The starting design was a 76-residue helical minibinder, modelled against chorismate mutase from Corynebacterium durum.

Target sequence: HSLESERMSDGNKDQLSSIRKEIDQIDCRLVEILKERQDLVNRASSLKKNEHAVRDSSRVEEVIKRVRGLAEKIGMSPEIVEKVYRPMIDAYIEYEMGEYRSSHTDREVVSDDETGSES

Starting binder sequence: SPTFRSLRELAEYLIRRLREEARRTGSPFAQRVWRRAERALAAAAEDDDDEDDEEAAAYVIEAISKYQDFVYYNSQ

This is the structural model for those sequences.
């Protein structure tokens, strides 16, 4: 009993240590993917003028609905996915706004052309 | 699509929309953006100079438009 219990405990420690290493590798891949996303959003913002300035500000909710649906399809908790995506998107937006202001605060940007008068 | 008679009306509309979005999404950054925009318009209104009012409105429109640009780029 105690010898078997100790071997089971030692086997559990080895399995837990192996699982921890796998999680560390996943975390590395997650950071790499977040960097790729950051780079793609940066490139997109550099290539296009904003033609959507006053159109629809509800696109975050559409993304959340989509990723929750993906989570359900693969058996992941959609609640976890939503709780990760909302602050992640907010963090990217805040970062990009800060970069924009840094590159434009030394020069006043005066533009009446951005009235958003499309109808 | 709404039609606006002045830059201030457009800026105020954009502030109201962002305020509603911040409440719906719980985004702390969206809340900071619209509150800063609201303060800028209020400060300009204390000045009887119409050019200062139009400059503040243009600043607000640009700031909120850039916020919504980045929402768009992050929501693809």
């Amino acid at each position: 009993h105690s010898l078997e219990s100790e071997r089971m405990s030692d086997g559990n420690k080895d399995q837990l240590s192996s699982i921890r290493k796998e999680i560390d590798q996943i975390d590395c891949r997650l950071v790499e993917i977040l960097k790729e996303r950051q780079d793609l959003v940066n490139r997109a913002s550099s290539l296009k003028k904003n033609e959507h300035a006053v159109r629809d500000s509800s696109r975050v909710e559409e993304v959340i609905k989509r990723v929750r649906g993906l989570a359900e399809k693969i058996g992941m908790s959609p609640e976890i996915v939503e709780k990760v995506y909302r602050p992640m998107i907010d963090a990217y937006i805040e970062y990009e706004m800060g970069e924009y202001r840094s590159s434009h605060t030394d020069r006043e940007v005066v533009s009446d052309d951005e009235t958003g008068s499309e109808s | 699509s709404p039609t606006f008679r002045s830059l201030r009306e457009l800026a105020e509309y954009l502030i109201r929309r962002l305020r509603e979005e911040a409440r719906r999404t719980g985004s702390p950054f969206a809340q900071r953006v619209w509150r800063r925009a609201e303060r800028a318009l209020a400060a300009a209104a204390e000045d009887d100079d119409d050019e200062d009012d139009e400059e503040a409105a243009a600043y607000v429109i640009e700031a909120i438009s850039k916020y919504q640009d980045f929402v768009y780029y992050n929501s693809q």

Every structure and binding effect described here was computed, not measured.

The binder rested mainly on its third helix. Its Y67, F70 and V71, joined by F29 from the second helix, covered a largely nonpolar patch around target I93 and M97. Binder Y73 lay against target A44 and S45, while binder N74 hydrogen-bonded to target R37 and E96. Binder R32 formed a salt bridge with target E94, whereas binder R36 sat near the like charge of target R101.

Each variant was made by mutating the working design, meaning the best binder so far, and was compared with it.

## Variant 1: Y73Q

Binder Y73, on the third helix, had rested against target A44 and S45. With glutamine there, predicted affinity declined steeply from that of the working design, and no reliable bound pose emerged. A flexible amide probably could not replace the broad packing surface of the ring.

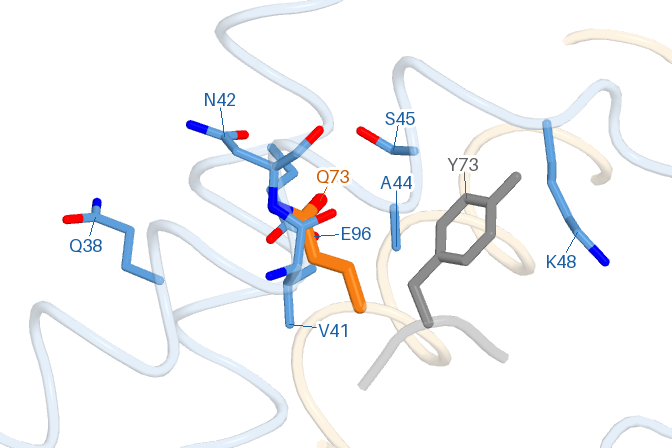
Y73Q overlaid on the earlier pose near target V41, A44 and S45, with the old side chain gray, the new one orange and target residues blue. Each close-up shows one of several predicted models, with close polar atoms joined by dashes; the text goes by what most predictions agree on, which may be fewer bonds.

## Variant 2: S1Y+T25Q+K66W+Q68L

Binder K66 had packed against target Y100, while binder S1 had no lasting contact. T25 had grazed target E61 and R86, and Q68 target A53 and V54. Predicted binding was greatly diminished by these mutations. The binder could not be placed with confidence; bulky tryptophan may have crowded target Y100, but no single cause could be isolated.

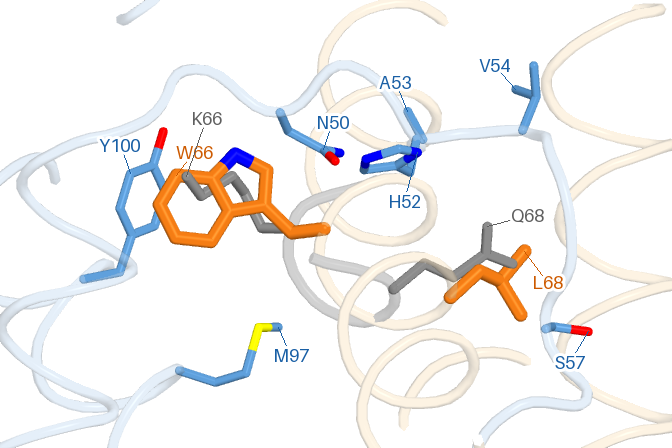
K66W and Q68L on the earlier pose, with target A53, V54, M97 and Y100.

## Variant 3: E21Y+Q68E

E21, on the binder's first helix, had hydrogen-bonded to target S57, and Q68 had brushed target A53 and V54. What this variant did to modelled binding was reduce it sharply, leaving no dependable pose. Either the loss of the carboxylate at 21 or the new charge at 68 could have been responsible.

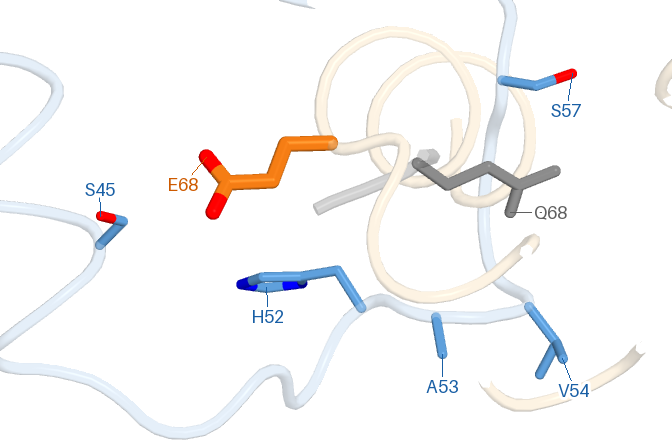
Q68E on the earlier pose, beside target A53, V54 and S57.

## Variant 4: D69H

D69, on the binder's third helix, had hydrogen-bonded to target N50. The prediction for histidine was essentially unchanged binding, so aspartate stayed.

H69 lay against target S45 and hydrogen-bonded to its backbone, and binder K66 gained contact with target M97. One set of interactions appeared to have been traded for another of similar worth.

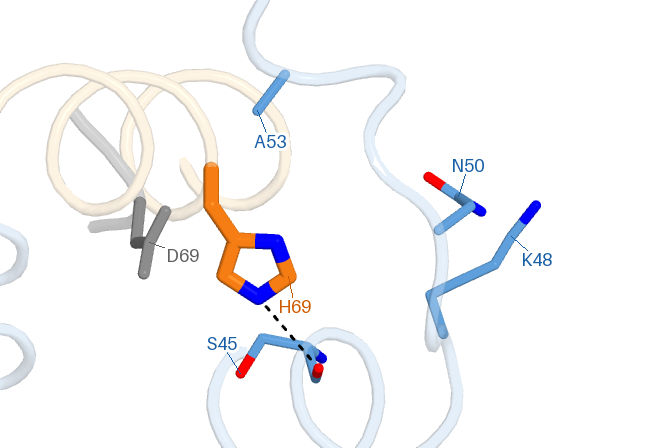
D69H among target S45, K48, N50 and A53.

## Variant 5: L14I+D69Y

Binder L14, on the first helix, had made no steady contact, while D69 had its hydrogen bond to target N50. Predicted affinity fell far below that of the working design, and the pose became uncertain. Since histidine had been tolerated at 69, losing aspartate seemed an insufficient explanation. The larger tyrosine, or a β-branched isoleucine within a helix, may have fitted poorly.

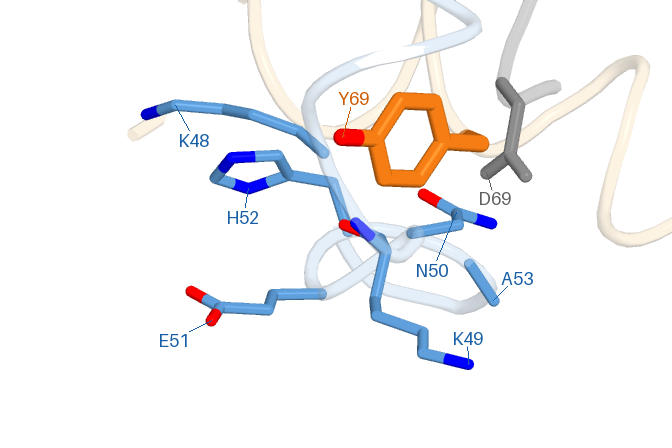
D69Y on the earlier pose, near target K48, N50 and H52.

## Variant 6: F70L

Binder F70 had reached from the third helix across target S45, I93, E96, M97 and Y100. Computed binding was diminished by the mutation, and phenylalanine was retained.

Leucine reached only target I93 and E96. Binder N74 also lost its hydrogen bond to target E96, though it gained contact with target I89. Hydrophobicity alone was apparently not enough, and this wide patch seemed to need the span of a ring.

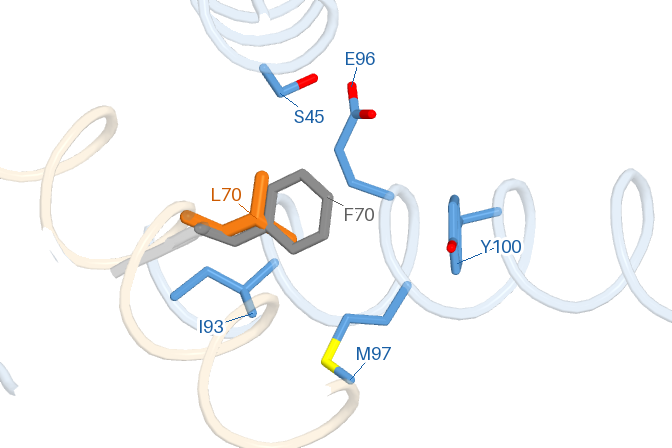
F70L with target S45, I93, E96, M97 and Y100.

## Variant 7: E21I+P28T

Binder E21 had hydrogen-bonded to target S57, and P28, on the second helix, had lightly touched target D90. The effect of the pair was a large reduction in predicted binding, with no trustworthy pose. Isoleucine offers no side-chain hydrogen bond, and removing proline may have altered the backbone beside binder F29, but these effects could not be separated.

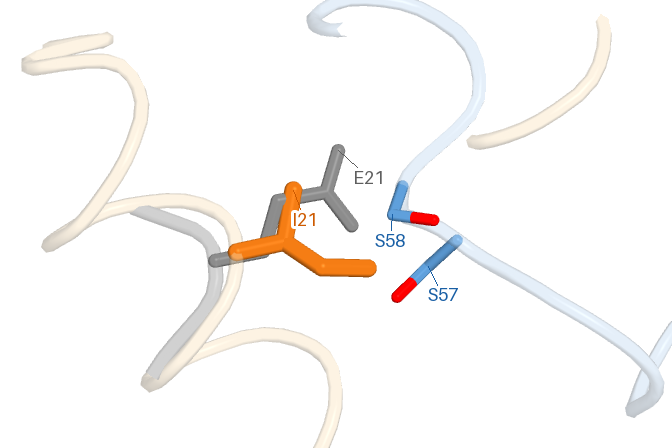
E21I on the earlier pose, beside target S57 and S58.

## Variant 8: L14K+Y67F

Binder L14 had lacked a steady partner on the target, while Y67, on the third helix, had covered target I93 and M97. Binding was predicted to be much weaker, and no convincing complex formed. Lysine may have disturbed packing between the binder's own helices, although a role for the lost tyrosine hydroxyl could not be excluded.

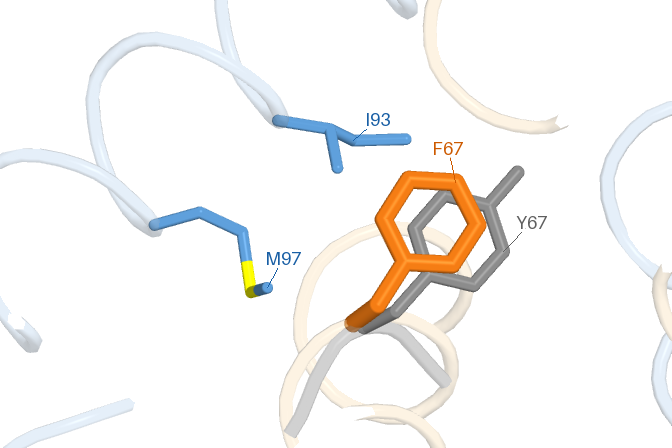
Y67F on the earlier pose, against target I93 and M97.

## Variant 9: F29E+Q68F

Binder F29 had packed against target I93, E94 and M97, with a backbone hydrogen bond to target D90. Q68 had only skimmed target A53 and V54. Modelled affinity dropped steeply, and the binder's placement was unresolved. Replacing a ring with a carboxylate near acidic target D90 and E94 was a plausible cause, though Q68F may have contributed.

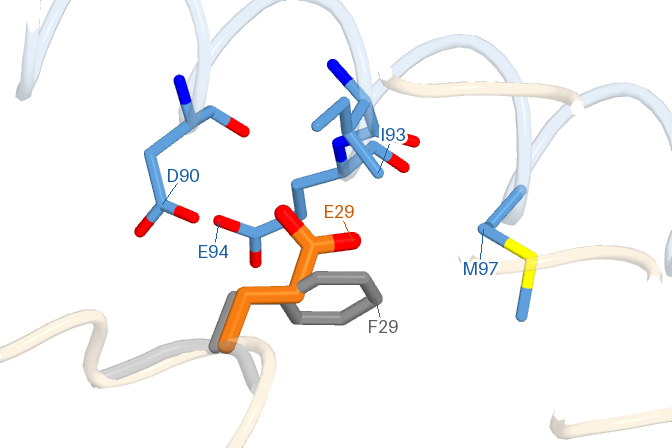
F29E on the earlier pose, with target D90, I93, E94 and M97.

## Variant 10: E62D+S65V+D69Y+V71K

On the binder's third helix, E62 and D69 had hydrogen-bonded to target Y100 and N50 respectively, S65 had grazed target A53, and V71 had leaned on target I93. Predicted binding was severely diminished, with no clear pose to inspect. A lysine against nonpolar I93 would probably be costly, but it was not tested alone.

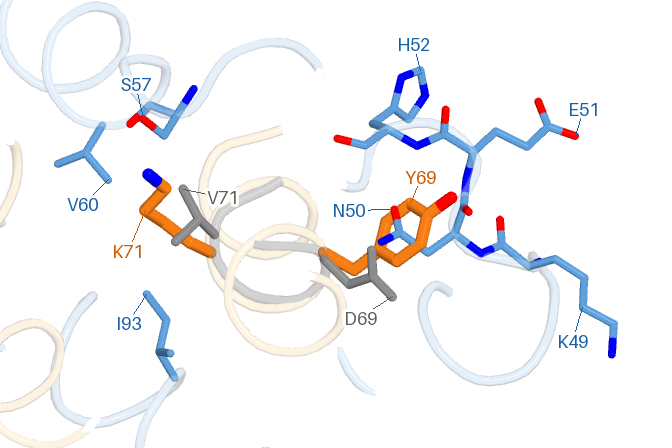
D69Y and V71K on the earlier pose, near target N50, V60 and I93.

## Variant 11: S1I+S27D+N74H+S75G

In the binder's loops, S1 had no steady contact and S27 had hydrogen-bonded to target D90. On its third helix, N74 had bonded to target R37 and E96 and touched V41 and I93, while S75 had met target R59. Together the mutations sharply reduced computed binding and left the pose undetermined. Repulsion between the new D27 and target D90 was one possible reason, and a helix end loosened by glycine another.

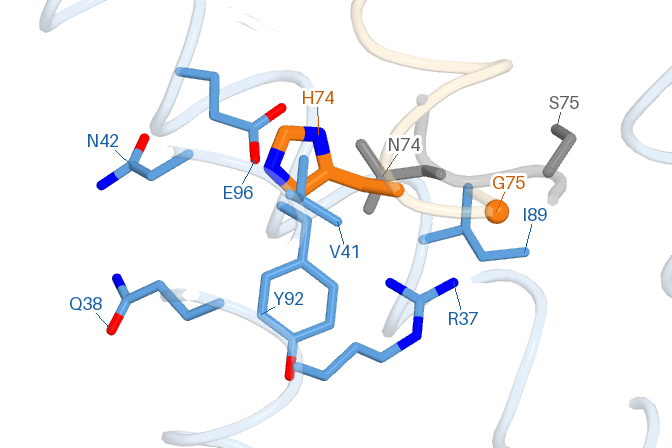
N74H and S75G on the earlier pose, with target R37, V41, Y92 and E96.

## Variant 12: E62Q+Q68K

Binder E62 had hydrogen-bonded to target Y100, and Q68 had lain at the fringe of target A53 and V54. The prediction was for greatly weakened binding, without a credible pose. Both mutations made the binder more positive, which may have been unfavorable near the target loop bearing K48 and R55.

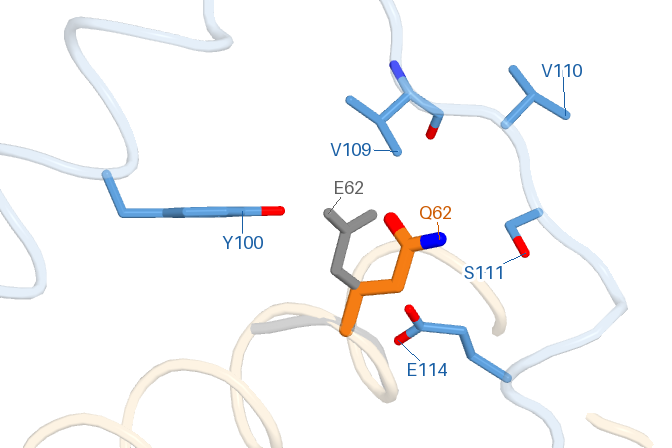
E62Q on the earlier pose, near target Y100, V109 and E114.

## Variant 13: E21Q+S65L+V71A+S75H

Binder E21 had bonded to target S57 and S65 had brushed target A53, while V71 and S75 had packed against target I93 and R59 respectively. Predicted affinity showed a large decline, and the starting sequence remained the working design. No reliable contacts were available to explain this, though alanine would be expected to cover less of target I93.

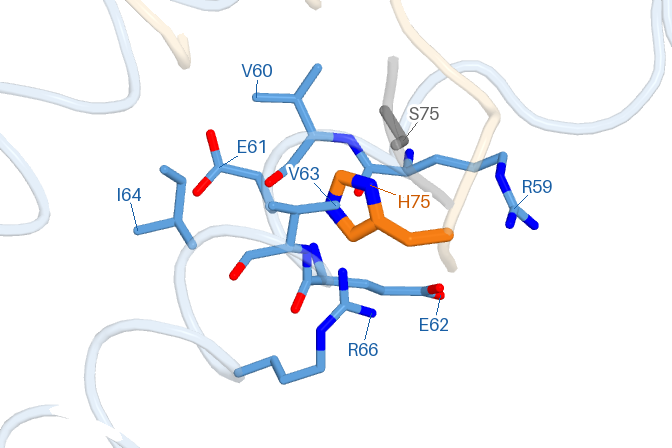
S75H on the earlier pose, beside target R59, V60 and V63.

## Variant 14: E62Q+A63E

On the binder's third helix, E62 had hydrogen-bonded to target Y100, and A63 had scarcely reached target M97. Predicted binding was enhanced by the pair, and this variant became the working design.

Q62 kept the hydrogen bond and also packed against target Y100, while E63 formed a salt bridge with target R101. The new acid probably helped offset the positive charge that binder R36 placed near that arginine, although neither mutation was tested alone. E62Q had also appeared in variant 12, which suggested that the loss there involved Q68K.

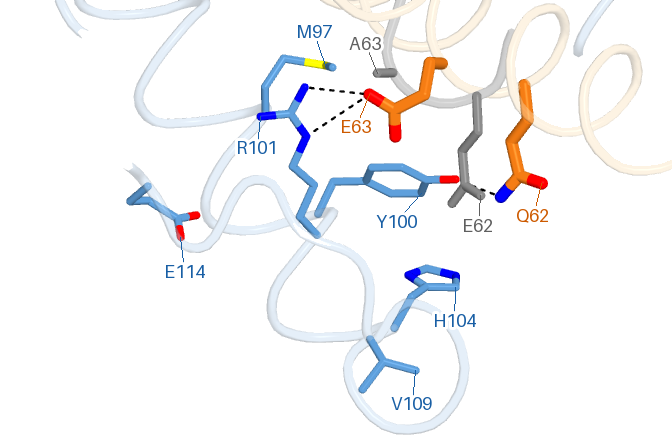
E62Q and A63E with target M97, Y100 and R101.

## Variant 15: Y72D

Binder Y72, on the third helix, had originally rested on target R59, but in the working design it only grazed target R55. What aspartate did to predicted binding was improve it, and the mutation was carried forward.

D72 formed a salt bridge with target R55. Binder S65 gained a backbone hydrogen bond to the same arginine, and binder F4 and Y13 settled against target V54. Exchanging a little-used ring for a complementary charge seemed to secure this target loop against the binder.

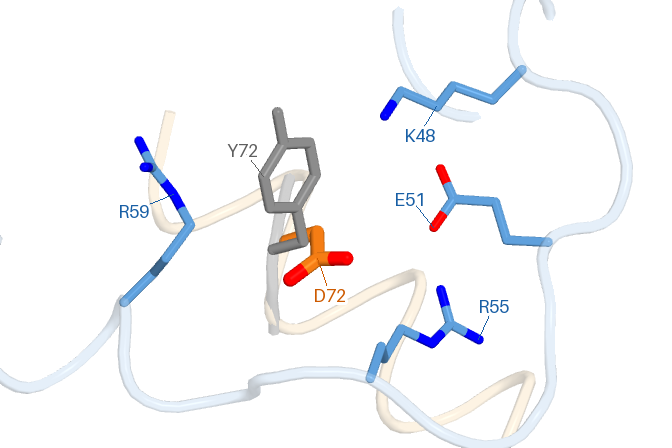
Y72D with target K48, E51, R55 and R59.

## Variant 16: P2R+E21F+D69I+Y73S

Binder P2 and E21 had only brushed target V54 and S57 respectively. D69 by now had a salt bridge to target R55, and Y73 lay against target A44, S45 and K48. Binding was computed to be far weaker than in the working design, with no settled pose. Removing both a charge pair and a packing ring was the likely cause, though the individual costs were unknown.

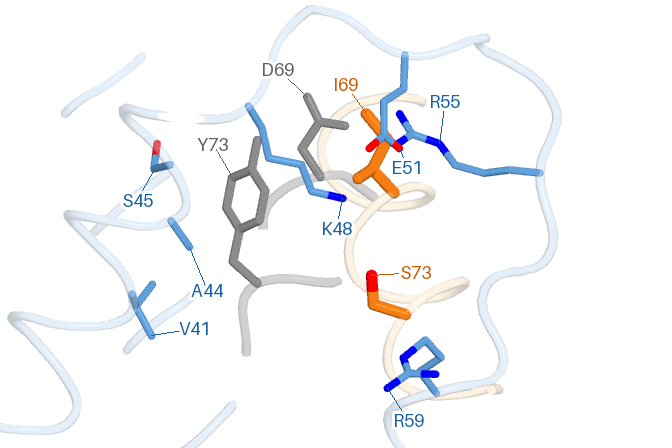
D69I and Y73S on the earlier pose, near target A44, S45, K48 and R55.

## Variant 17: T25S+E63D+N74H+S75T

T25, on the binder's first helix, had touched target E61 and made a backbone hydrogen bond to target R86. On the third helix, E63 had paired with target R101, N74 had bonded to target R37 and touched V41, and S75 had met target R59. Predicted affinity improved over the working design, and all four mutations were kept.

H74 retained the bonds to target R37, added one to E96, and packed among target V41, Y92, I93 and E96. T75 extended its contacts to target V60 and V63, and binder Y73 reached target V41. D63 preserved the salt bridge, while S25 kept only faint contact. Fuller packing by the imidazole and the added methyl group plausibly explained the gain, but neither was isolated. The presence of N74H in variant 11 as well showed how much the accompanying mutations mattered.

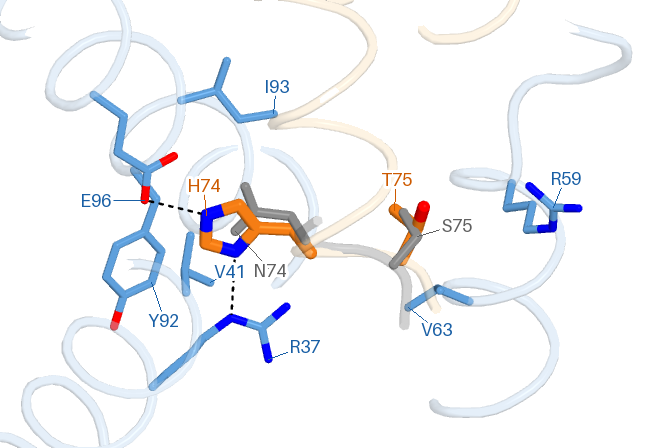
N74H and S75T among target R37, V41, R59, V63, Y92, I93 and E96.

## Variant 18: R36D+Y73W

R36, on the binder's second helix, had packed against target R101 despite their like charges, and Y73 had covered target V41, A44, S45 and K48. Modelled binding was diminished by the pair, which was not kept.

D36 made no steady contact, so the charge reversal yielded no salt bridge, perhaps because aspartate was too short. W73 kept target V41, A44 and S45 but lost K48. Either loss might have accounted for the decline.

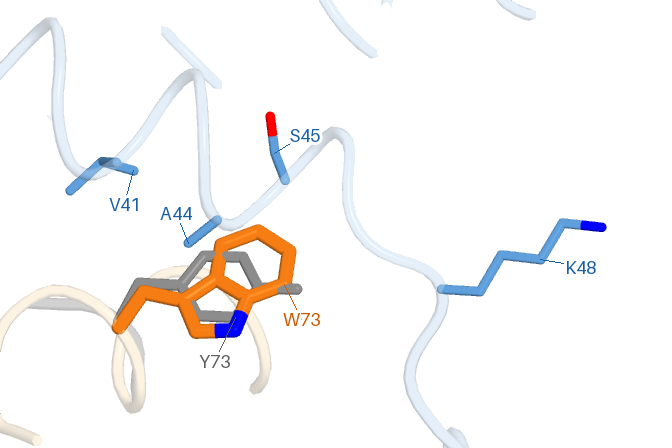
Y73W against target V41, A44, S45 and K48.

## The final design and the target's preferences

The best design overall was variant 17, which differed from the start by T25S+E62Q+A63D+Y72D+N74H+S75T. It was predicted to bind far better than the starting design, with a confidently modelled interface.

Final binder sequence: SPTFRSLRELAEYLIRRLREEARRSGSPFAQRVWRRAERALAAAAEDDDDEDDEEAAAYVIQDISKYQDFVDYHTQ

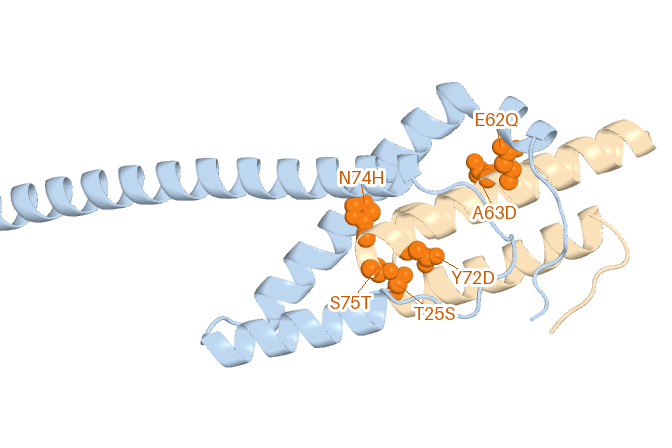
The whole final complex, with the target pale blue, the binder pale orange and side chains that differ from the start as orange spheres.

The predictions favored a nonpolar center, with binder F29, Y67, F70 and V71 covering the patch around target I93 and M97. The clearest evidence for particular rings came from single mutations: phenylalanine outperformed leucine at 70, and tyrosine far outperformed glutamine at 73, beside target A44 and S45.

Around that center, they favored acids facing the target's arginines, with binder 69 and 72 meeting R55 and binder 63 meeting R101. Of these, only the benefit of D72 was shown in isolation. Within combinations, they also favored glutamine at 62 against target Y100, histidine at 74 between target R37 and E96, and threonine at 75 against target R59, V60 and V63.

The predictions argued against shrinking the rings at binder 70 and 73. More tentatively, because the mutations came in groups, they argued against charges at binder 14, 29 and 71, an acid at 27 beside target D90, and replacement of binder E21 or Q68.